Interviewer: The target is ATP synthase subunit delta, from unclassified Candidatus Saccharibacteria.

Its sequence: MAPEPETAKPAKTAMKLPVLVSSPVDVGRLVRELQVIDESMLQLKLRKGTAAVRLPKTSQLMDQTAQLNKLNLLHVADRKQLQTFLETVVAKAPVLHISFSADPSVPFIEKLITWLRREIHPQILLTIGLQPNTGAGCMVRSTNHYFDFTLRKKFADNHQLLLDKLAPKAGKT

The starting minibinder: DFDFAEMISVRGGKVYVPASPNFSFFLELLDIAENREARRRLSRRELRIAERLYRRFQRQFKRALLRPFARQ

Computed backbone of the complex, before any changes:
């Protein structure tokens, strides 16, 4: 007998990571939490003899992951699909380590990881390091206002240099 | 020259991008590409140059990052 979900579930193998799940540590937390959920559901099934009617409390990471992929974690099939996906990410996802001179803002990191997954690799993971001897663009980012001012100055400085390189004959005899 | 490939190293299956003025400048260009307010602060000429440089860095960045992972 064929399984019932032959047509009902368009949620395919092309699963995605939410922005909040940005690093290998975050993925590991999801793997461990999913194991806890599986054990909890099995325990409830054994006690009641029927399917569990509610999940144990889930983390924000798990909630966003399930929501993004349209998963119902009460269903064994959905948990299995997620487990397979997370194991693939653990085994094969590229990891990028970027060093900053000061902690980048959360909104900036969200833009960066969104861009990386759109333009580079859909499962790319990011780790952040600090390297205090860095140039002005990666220096202290304690306020968005200060960063915006520094960004405009750096673009102006590099804009002029770039203009000189892109149009070198204009400035020569 | 903005050669992004010189700034990338691979160790232990991870790709490292150390902090640098060139990478900082790329991040500024990325912010301009993704932020309508930032784009409105620039002249038409500045936007053309920023877009050209952004595509150049983007291409170099993709090439450098995907090379270690292309076999996976």

Designer: Every structure and every effect on binding described here comes from computation, not laboratory measurement.

Interviewer: The first trial makes the binder swaps Lys14Glu and Leu27Ala. What happens?

Designer: They are expected to help, and this design becomes the running best. Glu14 keeps the contact with target Val95 and adds a hydrogen bond to His97. Ala27 leaves target Phe100 but stays against Phe108, while binder Phe23 reaches Phe100. The smaller side chain may let its neighbours settle, though neither swap is tested alone.

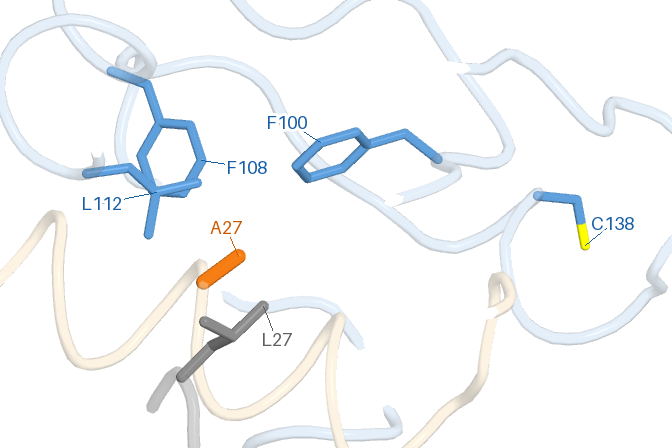
Leu27Ala, old side chain gray and new orange, with target Phe100, Phe108 and Leu112 in blue. Only one of the repeated predictions is pictured each time, with dashes for its possible hydrogen bonds; a bond that most other predictions lack is treated as absent in the text.

Interviewer: Building on that, what about Pro18Tyr and Arg45Phe?

Designer: They are expected to hurt badly. Pro18 only grazes target Ser99 and Gln131, and Arg45 skims target His159 and Leu163. The variant cannot be placed reliably, and such light contacts don't explain why.

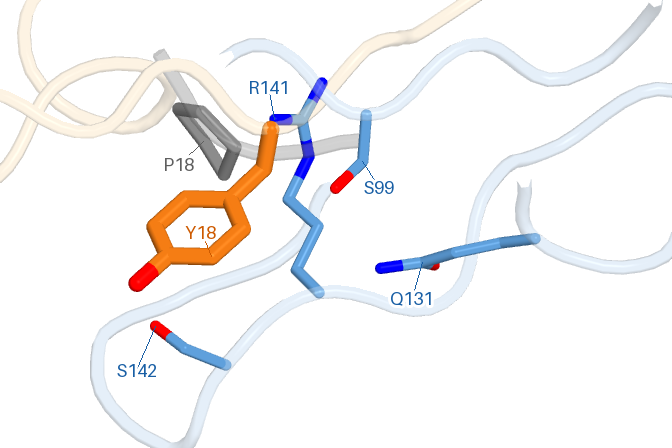
Pro18Tyr with target Ser99 and Gln131.

Interviewer: And Tyr16Asn, Phe25Tyr and Lys62Asn?

Designer: A large loss is predicted, with no dependable binding arrangement. In the running best, Tyr16 hydrogen-bonds to target His97, Phe25 rests on target Leu151 and Lys154, and Lys62 forms a salt bridge with target Glu119. Short, neutral asparagines may be poor substitutes.

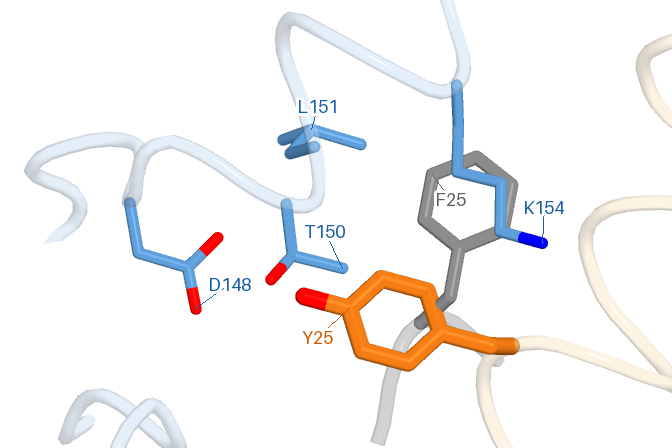
Phe25Tyr, overlaid on the earlier pose, with target Leu151 and Lys154.

Interviewer: How do Pro21Ala and Ile32Val fare?

Designer: They are expected to hurt. Ala21 gains a backbone hydrogen bond to target Lys154, but the shorter Val32 loses target Phe147. The binder shifts, and its Ala19 loses a backbone bond to target Ser99, possibly weakening the strand pairing.

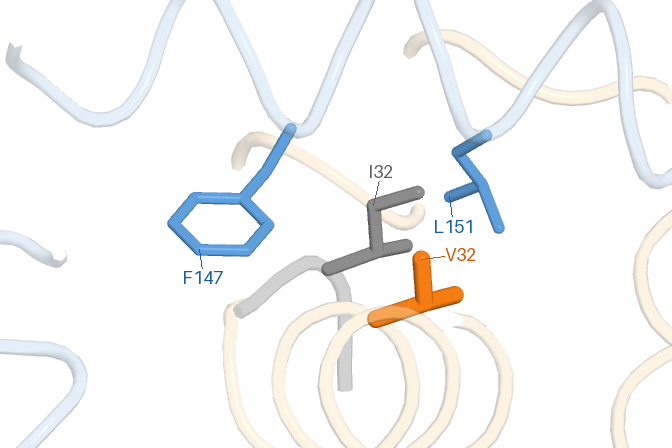
Ile32Val with target Phe147 and Leu151.

Interviewer: What about Glu34Met with Arg36Pro?

Designer: This pair is expected to help and is carried forward. Position 34 lies against target Lys111 before and after, and position 36 has no lasting contact either way. The benefit may be indirect: binder Leu30 meets target Trp115, binder Glu28 meets target Cys138, and binder Glu46 forms a salt bridge with target Arg152.

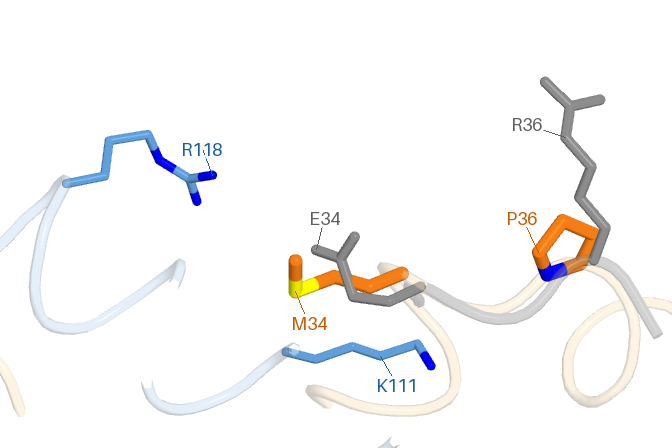
Glu34Met and Arg36Pro with target Lys111 and Arg118.

Interviewer: And Pro21Ala, Glu28Met and Gln58Val?

Designer: Predicted binding suffers greatly, and no trustworthy pose emerges. Methionine cannot keep Glu28's salt bridge to target Lys154, nor valine Gln58's hydrogen bond to target Trp115. Blame can't be assigned among the three.

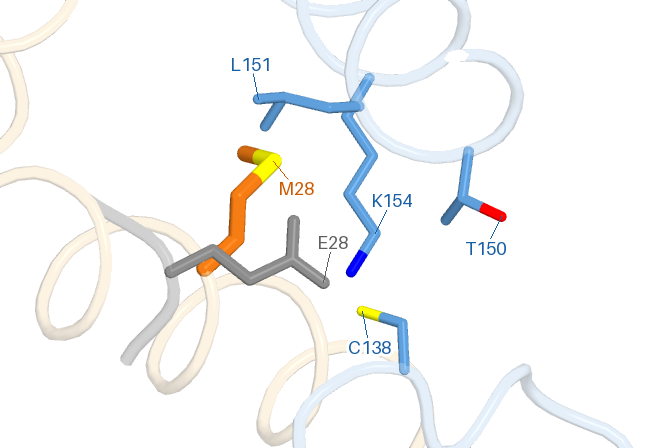
Glu28Met, overlaid on the earlier pose, with target Cys138 and Lys154.

Interviewer: What do Glu28Gln, Asn35Asp and Ala38Lys do?

Designer: Together they are expected to help, so they join the running best. Gln28 trades target Cys138 and the Lys154 salt bridge for Phe147 and Leu151, a greasy patch that may prefer a neutral side chain. Asp35 turns a glancing contact with target Lys111 into a salt bridge. Position 38 still has no stable partner.

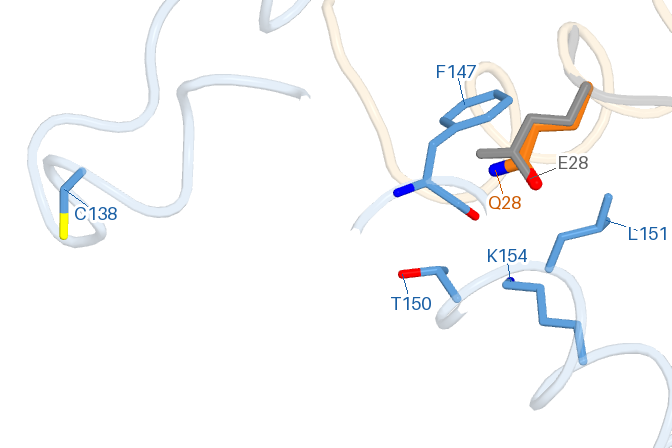
Glu28Gln with target Phe147, Leu151 and Lys154.

Interviewer: How about Ala19Asn and Phe25Met?

Designer: Little change is expected, so neither is kept. Asn19 retains the backbone bonds to target Ser99 and Gln131 and also touches Ser101. Met25, hydrophobic like phenylalanine, still covers target Leu151 and Lys154.

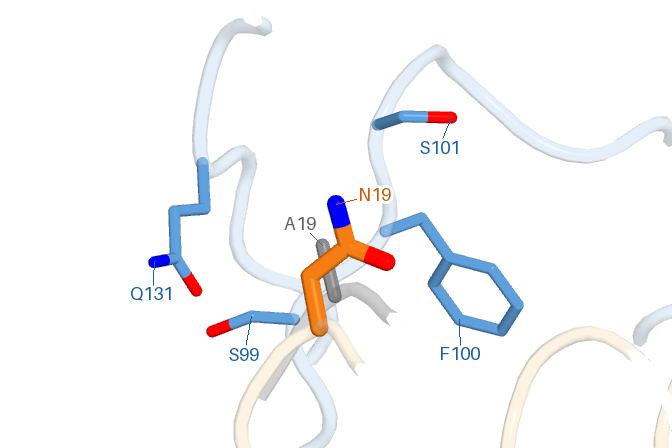
Ala19Asn with target Ser99, Ser101 and Gln131.

Interviewer: Suppose Ala19Asn comes with Leu53Glu?

Designer: The prediction is about level, and the running best stands. Asn19 again reaches target Ser101, though its bond to Gln131 goes. Neither side chain at 53 steadily touches the target, which may be why the charge is tolerated.

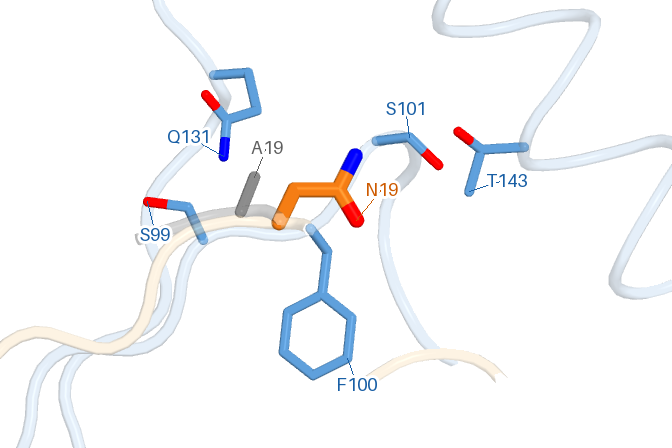
Ala19Asn with target Phe100, Ser101 and Gln131.

Interviewer: And Ala19Asn with Phe57Ala?

Designer: No real difference is expected, and nothing is kept. Asn19 adds a hydrogen bond to target Gln131's backbone, while binder Gln28 loses target Leu151. Phe57 has no lasting target contact, so its ring seems dispensable at the interface.

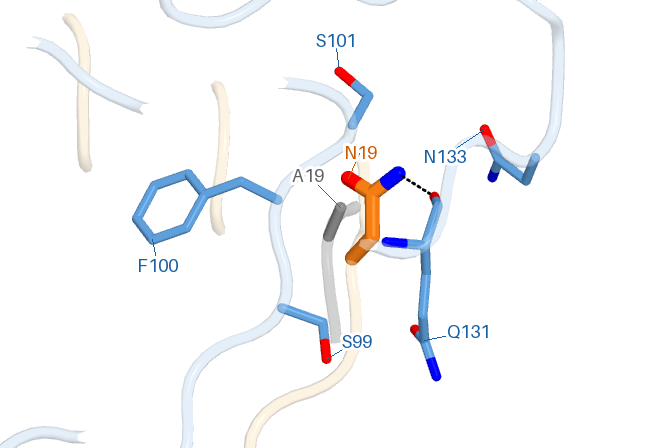
Ala19Asn with target Ser99, Gln131 and Asn133.

Interviewer: What of Gln28Glu, Met34Gly and Tyr54Phe?

Designer: These are expected to hurt. Glu28 regains the salt bridge to target Lys154 but loses Leu151. Gly34 hardly reaches target Lys111, whose bridge to binder Asp35 disappears. Phe54 lacks the hydroxyl that bonds to target Trp115.

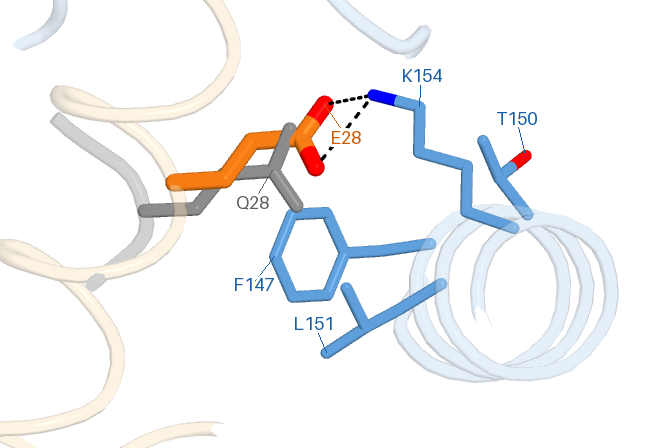
Gln28Glu with target Phe147, Leu151 and Lys154.

Interviewer: How does a trial of Gln28Phe, Ile32Leu and Ile49His go?

Designer: It is expected to hurt severely. Phe28 exchanges target Phe147 for Phe155, Leu32 loses target Leu151, and His49 picks up target Leu162. Binder Asp35 and Arg45 lose their bonds to target Lys111 and His159, so the altered shapes may disturb the wider fit.

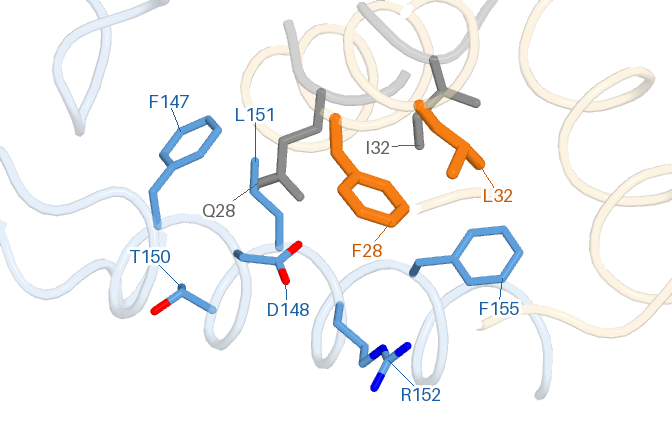
Gln28Phe and Ile32Leu with target Phe147, Leu151 and Phe155.

Interviewer: And Glu14Ser, Gln28Lys and Ile32Val?

Designer: Modelled binding weakens. Ser14 loses the hydrogen bond to target His97, Lys28 and Val32 leave the target's Phe147 and Leu151 patch, and the binder shifts. Repulsion between binder Lys28 and target Lys154 might contribute.

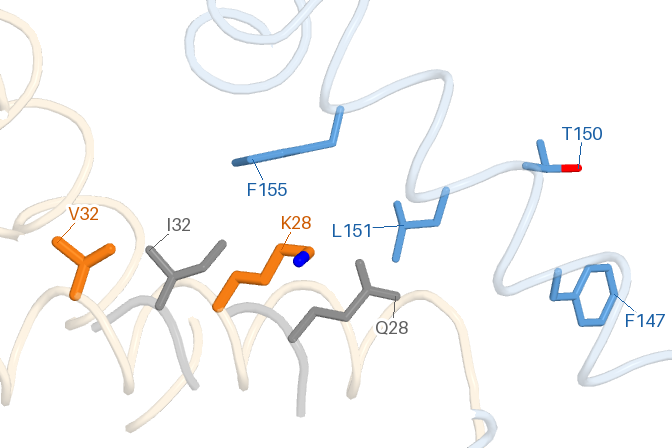
Gln28Lys and Ile32Val with target Phe147 and Leu151.

Interviewer: What follows from Tyr16Ile, Phe26His and Met34Glu?

Designer: They are expected to hurt a great deal, leaving the binder's placement uncertain. Beforehand, Tyr16 rests on target His97, Phe26 brushes target Trp115, and Met34 lies on target Lys111. Losing the ring at 16 is one possible cause.

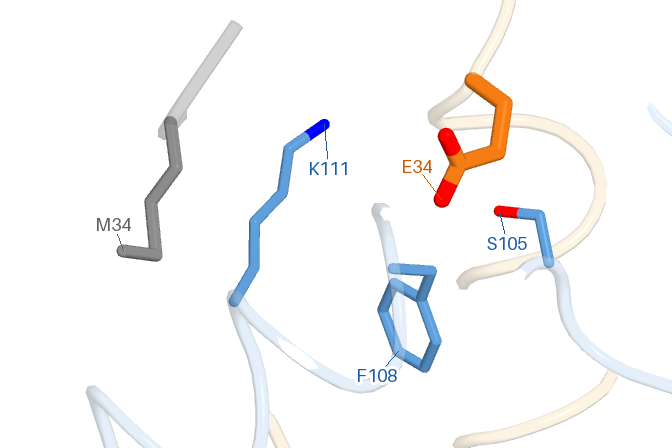
Met34Glu, overlaid on the earlier pose, with target Phe108 and Lys111.

Interviewer: What about Ser24Ala and Phe25Met?

Designer: Predicted binding hardly moves, so the running best stays. Ala24 just grazes target Phe147, and Met25 draws back from target Leu151 and Lys154. New contacts from binder Gln58 and Lys62 to target Trp115 may compensate.

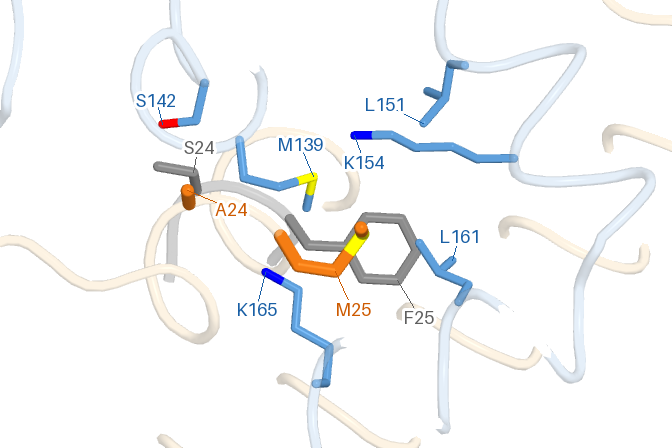
Phe25Met and Ser24Ala with target Leu151 and Lys154.

Interviewer: And Leu29Met with Leu53Met?

Designer: That pair is expected to hurt. Neither leucine steadily contacts the target, whereas Met53 meets target Phe155 and Leu162, and Met29 skims that phenylalanine. However, binder Phe25 and Gln28 lose target Lys154 and Leu151 respectively, perhaps outweighing the gains.

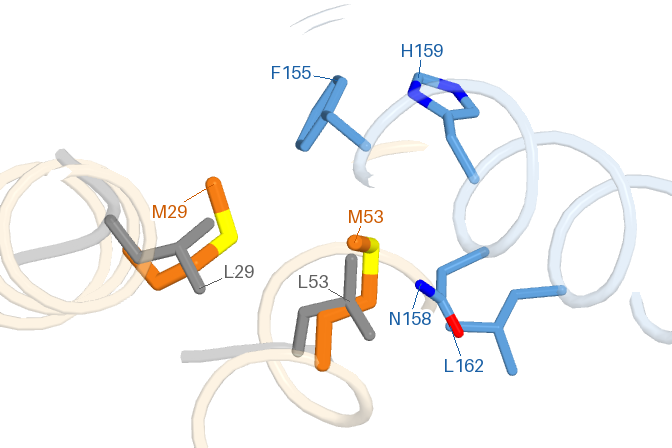
Leu53Met and Leu29Met with target Phe155 and Leu162.

Interviewer: How do Glu14Asn, Arg45Thr and Phe61Ile compare?

Designer: They are expected to hurt sharply. Asn14 loses the hydrogen bond to target His97, Thr45 loses the one to target His159, and Ile61 scarcely reaches target Trp115, where phenylalanine sits. Each replacement may be too short.

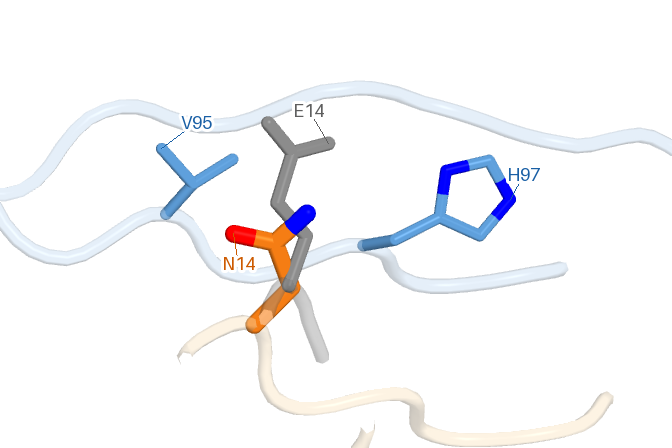
Glu14Asn with target Val95 and His97.

Interviewer: Which design comes out best overall?

Designer: The one carrying Lys14Glu, Leu27Ala, Glu28Gln, Glu34Met, Asn35Asp, Arg36Pro and Ala38Lys. It is predicted to bind far better than the starting design.

Its sequence: DFDFAEMISVRGGEVYVPASPNFSFFAQLLDIAMDPEKRRRLSRRELRIAERLYRRFQRQFKRALLRPFARQ

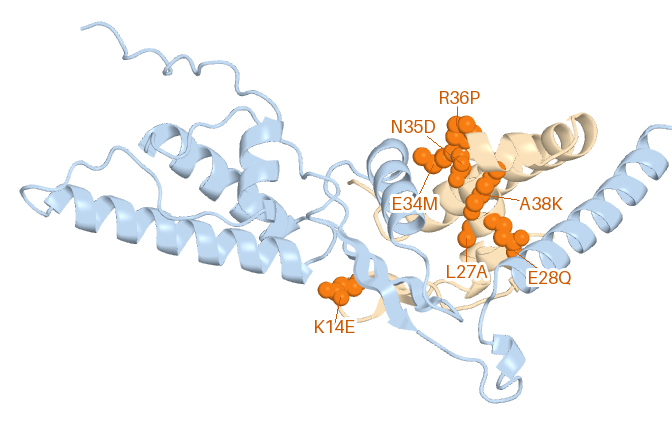
The final complex, target pale blue and binder pale orange, with side chains that differ from the start as orange spheres.

Interviewer: So what does this target want from a binder?

Designer: The predictions favor a binder strand whose backbone, at Val15, Val17 and the following loop's Ala19, pairs with target Val95, His97 and Ser99. Binder Glu14 and Tyr16 also engage that histidine.

On the binder's first helix, they favor Phe23 and a small Ala27 against target Phe100 and Phe108, with a hydrophobic residue at 25, neutral Gln28 and Ile32 around target Leu151. Binder Met34 and acidic Asp31 and Asp35 surround target Lys111.

On its third helix, they favor Tyr54's hydroxyl and Phe61's ring at target Trp115, a long Arg45 reaching target His159, positive Lys62 opposite target Glu119, and hydrophobic Leu65 and Leu66 over target Ile120.

Because the swaps come in groups, individual preferences remain inferences. Still, the predictions disfavor combinations that shorten Glu14, replace Tyr16, Ile32 or Arg45, or strip contacts from target Lys111 and Trp115. They give little reason to add contacts at the expense of these.